A nanobody against a Corynebacterium thioesterase family protein

Target sequence: MHSHPKIGDTVEHVYTVRNDKMVPDLFPESEEYRAMPRVFATGFMVGLLEWAAINALKPHLESSEDSLGTVVDIKHSAPTPAGATLTVTAQCVTSAPPYFEWRVTAVDGDGDVAADGLHGRNVIEVERFLRRVDAKAERLVGNS

Starting nanobody sequence: EVQLVESGGGLVQAGGSLRLSCVASGITIKGRLMAWYRQPPGNERDWVATILDDSTYYADSVKGRFTVSRDNAKNTLYLQMNSLEPEDTATYYCWDQLDNIWGQGTLVTVSS

Predicted starting complex, target first:
């Protein structure tokens, strides 16, 4: 990293919920999920909260670097329909390179808090990380 | 109960060296992200160094002078501080990221 986020640094990410991000869409192979109500899925909410943190890190990374989520500690407390807009705020609360943590909050157009919590990420060197993943894939899945 | 206990602080002249220790109990530190912070008198707590697996990371102000390491058999995190400067005067804390546990701190005073 050529720089890093400081505690208190804040980014905002605005997202209009797409119709393909509903609970039934999370695992299309699952009969159980396909039968569930069509509201913004918690799994995709986690991804949305991560996205704000990803944006917060991106200006600080070298071209060989990326980040991976390591902590997800959130409450998902209000439903969001397709077509509704969420504003995500990520405020840095921990800065210990290569680890960073944000308070992440998603708020809808009514002012309701849809999600709030903590998200942690580690910065990694992509090629070194992928070599570790490849080695693990050989152990767990085997070569084919 | 999880505890982190720092030791090794004291008074040292500028240019001197100290080694800080952080003994962990209630957790195994192997493979964890562990860090050292310091709080200068009247200031906020600043990040100093991080260790994760075999990788180490340092604040610019200490790079080349400080070395973080760990001994998994002793469940202990170390900070080797060389070429100490008066600006290094602070209470030093160790931190475990996964459980968000802090030690009580050890005071380092560097005199000119």
């Amino acid at each position: 990293m050529h720089s890093h986020p400081k505690i208190g640094d804040t980014v905002e990410h605005v997202y209009t919920v797409r119709n393909d991000k509903m609970v039934p869409d999370l695992f299309p192979e699952s009969e159980e999920y396909r039968a569930m109500p069509r509201v913004f899925a918690t799994g995709f909410m986690v991804g949305l909260l991560e996205w704000a943190a990803i944006n917060a890190l991106k200006p600080h990374l070298e071209s060989s670097e990326d980040s991976l989520g390591t902590v997800v500690d959130i409450k998902h407390s209000a439903p969001t329909p397709a077509g509704a807009t969420l504003t995500v705020t990520a405020q840095c609360v921990t800065s210990a390179p290569p680890y960073f943590e944000w308070r992440v909050t998603a708020v809808d157009g009514d002012g309701d808090v849809a999600a709030d919590g903590l998200h942690g990420r580690n910065v990694i060197e992509v090629e070194r990380f992928l070599r570790r993943v490849d080695a693990k894939a050989e152990r767990l899945v085997g070569n084919s | 109960e999880v505890q982190l206990v720092e030791s090794g602080g004291g008074l040292v002249q500028a240019g001197g060296s100290l080694r800080l220790s952080c003994v962990a109990s209630g957790i195994t530190i192997k493979g964890r992200l562990m860090a050292w912070y310091r709080q200068p008198p009247g200031n906020e707590r600043d990040w100093v160094a991080t260790i994760l697996d075999d990788s180490t990371y340092y604040a610019d102000s200490v790079k080349g002078r400080f070395t973080v390491s760990r001994d998994n058999a002793k469940n202990t995190l170390y900070l080797q501080m060389n070429s100490l400067e008066p600006e290094d005067t602070a209470t030093y804390y160790c931190w475990d990221q996964l459980d968000n546990i802090w030690g009580q701190g050890t005071l380092v005073t560097v005199s000119s």

The site on this thioesterase family protein centred on a loop formed by target P97 and P98, flanked by strand residues T94, S95, A96 and Y99. It also included target V71 and N122 to I124 in strands, and R128 and R132 in a helical region. Numbering runs sequentially along each chain, without an antibody scheme.

In the starting nanobody, framework Y37 and W47 lay against target A96, with W47 also meeting P97. In CDR2, T50 and Y57 covered both prolines, and T50 hydrogen-bonded to the backbone of target P97. CDR1 L33 and CDR3 W95 and Q97 gathered around target Y99, with Q97 supplying a hydrogen bond. All structures and binding outcomes here are predictions, with no experimental measurement behind them. Each round was built on, and compared with, the best design so far, called the reference.

1. T28S/R32Y was computed to be strongly unfavorable. Neither CDR1 residue had held a steady contact with the target, yet the variant could not be placed reliably. The contacts did not explain this result.

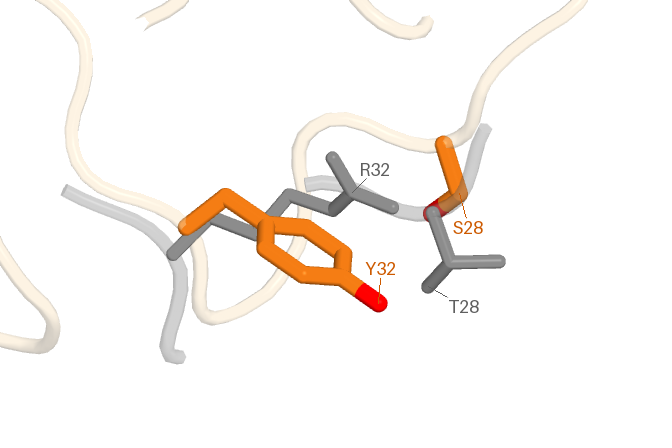
T28S/R32Y, with old side chains gray and new ones orange; target residues, blue in close-ups, are too distant to appear. In every panel, a dashed line is a polar contact in that particular model; the text counts only contacts that most of the models share.

2. L33M/L52I underperformed badly in silico. Binder L33 had rested on target Y99, while L52 only grazed target P98 and N122. Both edits preserved hydrophobic character, but the binding mode became uncertain, suggesting that shape mattered at one or both positions.

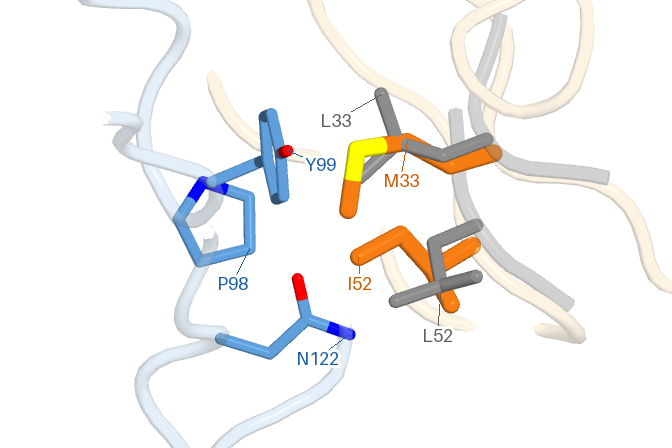
L33M/L52I beside target P98, Y99 and N122.

3. With L52F/Q97Y, the modelled interaction got weaker. Binder F52 settled against target P98 and N122. Binder Y97 touched target T70, V71 and Y99 and hydrogen-bonded to N122, but the glutamine's hydrogen bond to Y99 was gone. Broader contact thus brought no gain, and neither edit could be blamed alone.

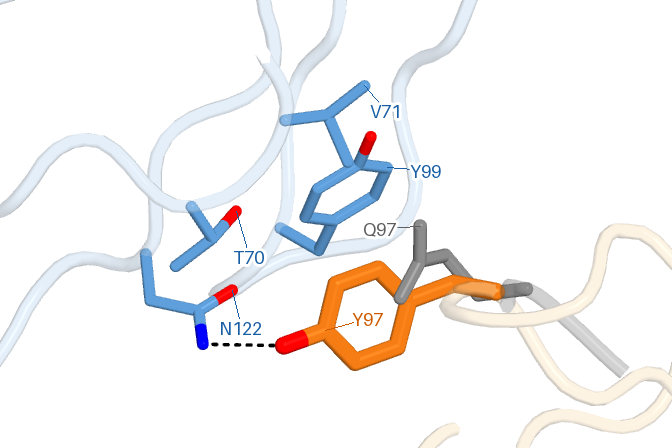
Q97Y with target T70, V71, Y99 and N122.

4. L52F/Y57R weakened the modelled interaction greatly. No dependable complex emerged. Replacing the binder's Y57 ring, which had covered target P97 and P98, with a flexible charged chain was a plausible cause, although L52F was never tested alone.

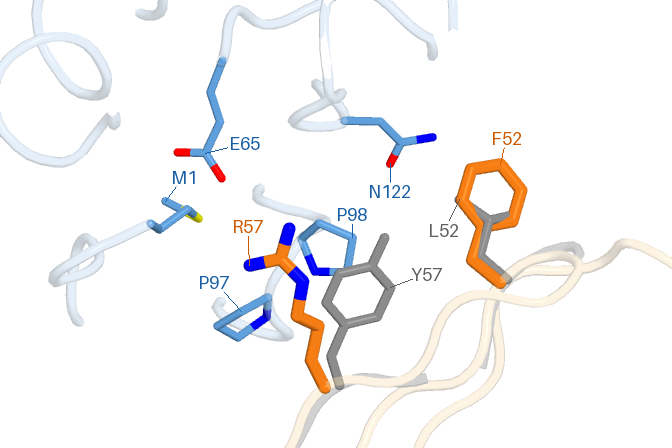
L52F/Y57R with target M1, E65, P97, P98 and N122.

5. Y57I/W95L was computed to be highly unfavorable. The binder gave up aromatic rings that had met the target prolines (Y57) and target T94 and Y99 (W95), and its placement became unreliable. Smaller aliphatic groups may have been unable to replace those broad faces.

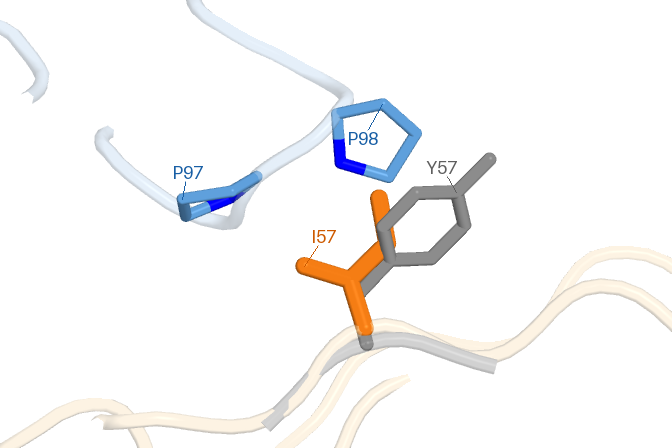
Y57I laid onto the earlier design's pose, near target P97 and P98.

6. T50Y/S55L fell far below the reference in silico. Binder T50 had fitted against the target prolines and bonded to the P97 backbone, whereas S55 merely brushed target R128. The variant had no convincing orientation, perhaps because tyrosine was too bulky for the threonine's place.

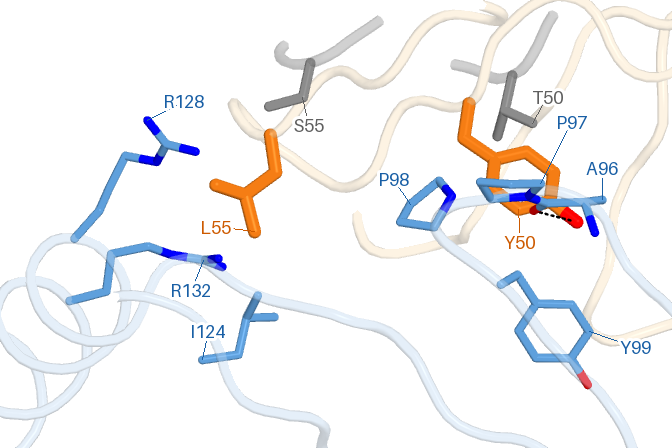
T50Y/S55L with target A96 to Y99, I124, R128 and R132.

7. L52W outperformed the starting design in silico and became the reference. Where leucine had skimmed target P98 and N122, tryptophan lay against both and reached I124. This single edit earned the credit, probably because its large indole ring filled space that leucine had left open.

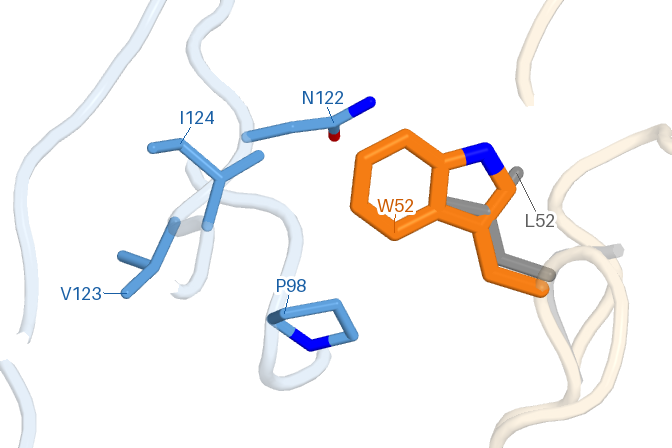
L52W beside target P98, N122, V123 and I124.

8. D53G/D54Y was computed to be unfavorable. Binder D53 had formed a salt bridge with target R132, and D54 had lightly touched R128. Neither replacement kept a steady contact, and a hydrogen bond from binder S55 to R128 also disappeared. Removing both acids beside these arginines likely cost electrostatic attraction.

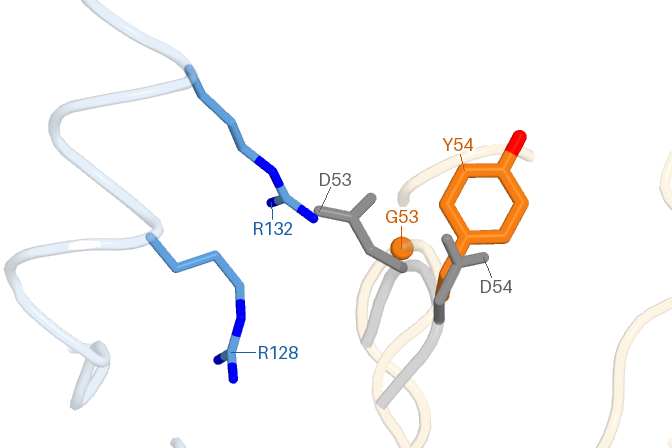
D53G/D54Y with target R128 and R132.

9. The modelled interaction got weaker with W52T/S55R. Binder T52 retained target P98 but lost N122 and I124, and binder L33 lost its contact with P98. Binder R55 lay against target R128, replacing a hydrogen bond with neighbouring positive charges. Reduced packing and repulsion could both have contributed.

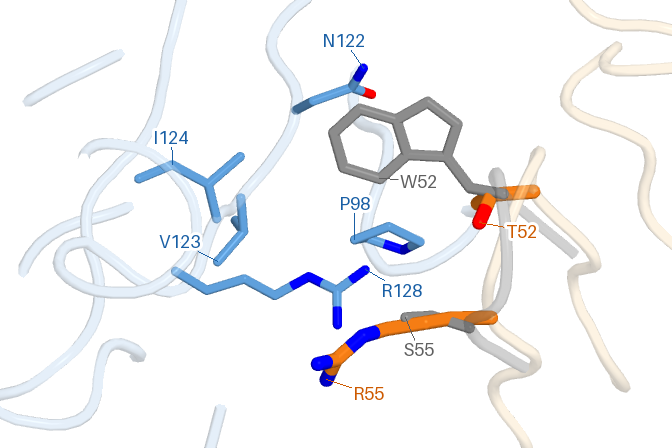
W52T/S55R with target P98, N122, V123, I124 and R128.

10. L33Q/Q97L underperformed by a wide margin in silico. Binder L33 had contacted target P98 and Y99, and binder Q97 had hydrogen-bonded to Y99. Exchanging their polar and nonpolar characters left the complex ill-defined, suggesting that the arrangement around this tyrosine mattered.

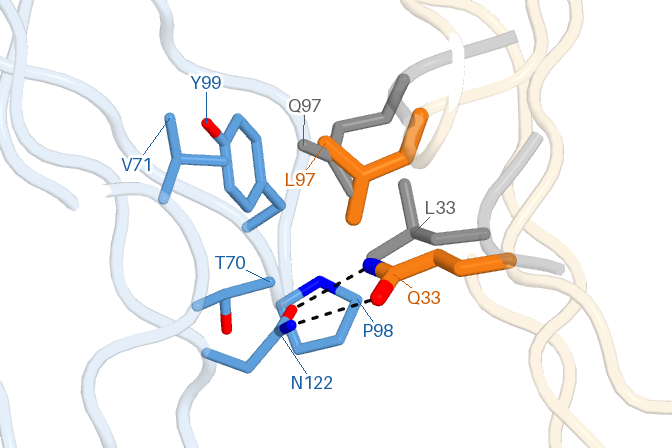
L33Q/Q97L among target T70, V71, P98, Y99 and N122.

11. Y57Q was computed to be unfavorable. The glutamine still met target P97 but no longer P98, and binder S55 lost its hydrogen bond to target R128. This isolated edit supported a role for the aromatic ring, whose flat face is a common partner for proline.

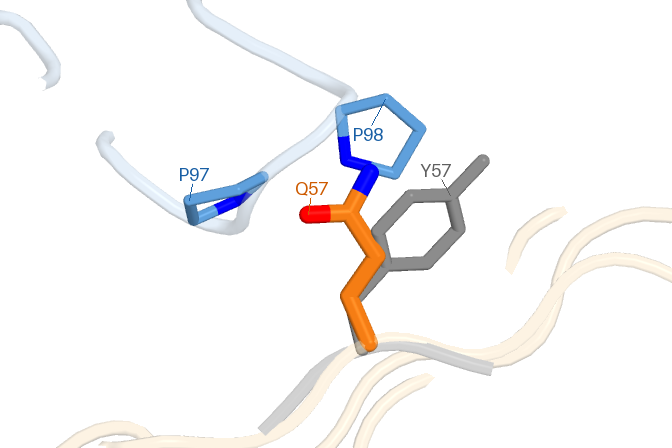
Y57Q beside target P97 and P98.

12. With S55M/D99E, the modelled interaction got stronger, and both edits joined L52W in the reference. Binder M55 rested against target R128 in place of the serine's hydrogen bond; methionine can lie along an arginine without adding a like charge. Binder position 99 had no steady contact before or after, so M55 was the likelier contributor, though it was not isolated.

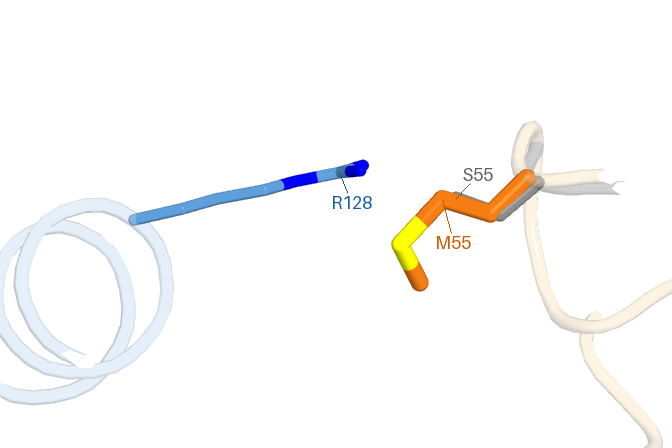
S55M beside target R128.

13. G31D/D53Y was computed to be favorable, and both edits were carried forward. Binder position 31 made no steady contact in either form. Binder Y53 exchanged the salt bridge to target R132 for packing against it, while binder D54 gained a bridge to that arginine. The loop apparently added an aromatic contact while preserving charge pairing, but an effect of G31D could not be excluded.

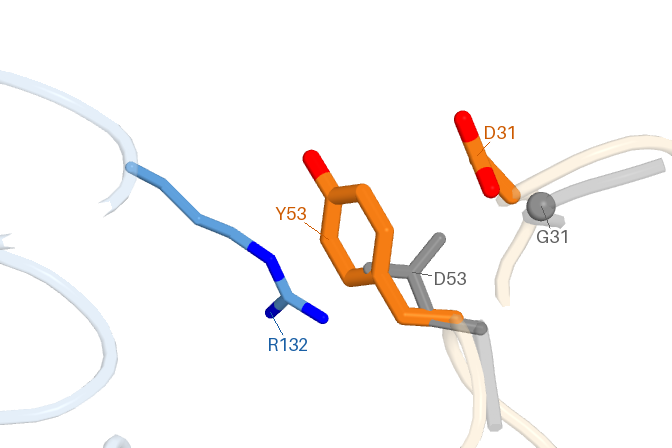
G31D/D53Y with target R132.

14. T50W/Q97L made the modelled interaction much weaker. Binder T50 had still bonded to the target P97 backbone, while Q97 by then touched target Y99 without a hydrogen bond. No trustworthy placement remained. As in round 6, a large ring at binder position 50 may have crowded the proline loop, although Q97L had also featured in an earlier loss.

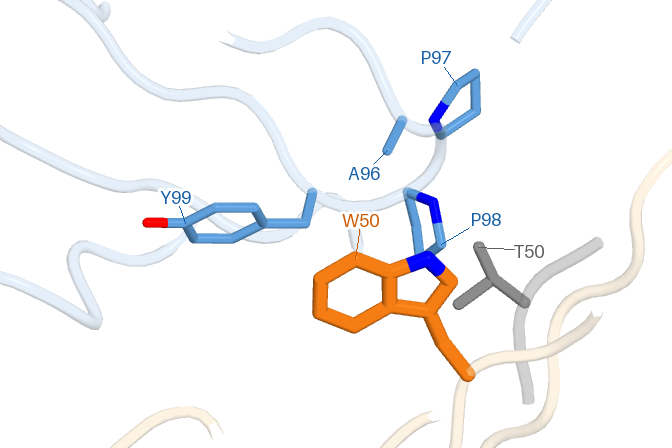
T50W with target A96, P97, P98 and Y99.

15. D54P was computed to be strongly unfavorable. Binder D54 had formed salt bridges with target R128 and R132, whereas proline held no steady contact. Binder Y53 and M55 also lost their hold on those arginines, suggesting that proline reshaped the loop as well as removing its charge.

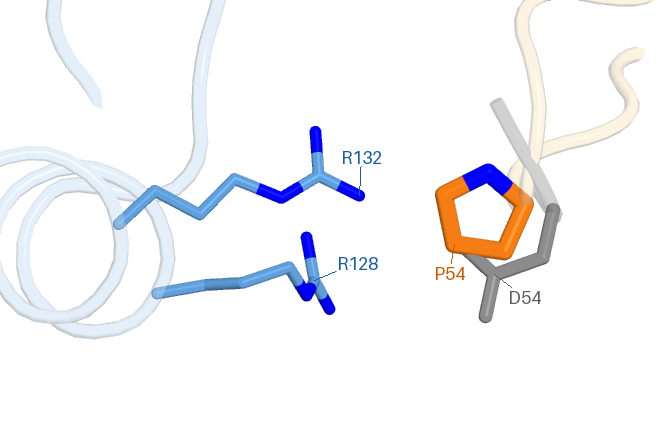
D54P with target R128 and R132.

16. L33M/Y57L underperformed severely in silico. Binder L33 had lain against target P98 and Y99, and Y57 against both prolines; the variant's binding mode was unresolved. This agreed with earlier losses involving these positions, without separating their effects.

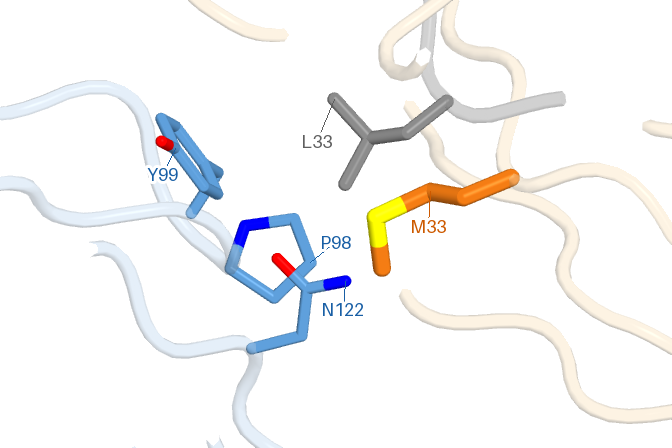
L33M near target P98, Y99 and N122.

The best design was the reference from round 13, carrying G31D/L52W/D53Y/S55M/D99E. It far outperformed the start in silico, and its interface was predicted with confidence.

Final nanobody sequence: EVQLVESGGGLVQAGGSLRLSCVASGITIKDRLMAWYRQPPGNERDWVATIWYDMTYYADSVKGRFTVSRDNAKNTLYLQMNSLEPEDTATYYCWDQLENIWGQGTLVTVSS

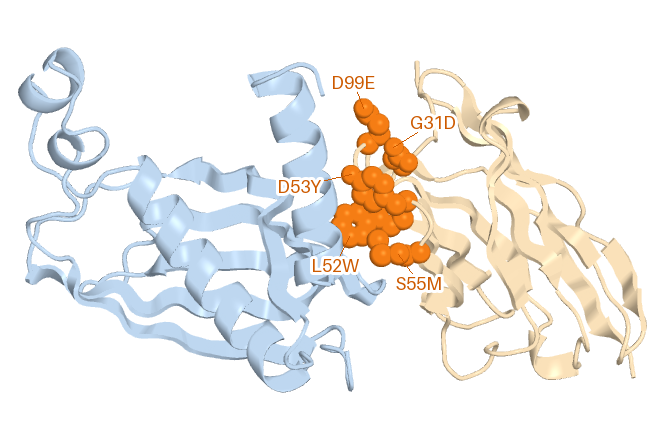
The whole final complex, with the target pale blue, the binder pale orange and side chains that differ from the start as orange spheres.

The predictions favor a binder that surrounds the target's P97 and P98 with aromatic side chains: W47, W52 and Y57, with W52 large enough to reach target N122 and I124. Among them sits the small binder T50, hydrogen-bonded to the target backbone, while binder L33, W95 and Q97 enclose target Y99. Facing target R128 and R132, the favored arrangement is an acid at binder position 54 between uncharged packing residues, Y53 and M55.

Single edits argue against proline at binder position 54 and glutamine at 57. Paired edits suggest, less directly, avoiding bulky rings at binder position 50, a small residue at 52, positive charge at 55, removal of both acids at 53 and 54, and replacement of the binder residues around target Y99.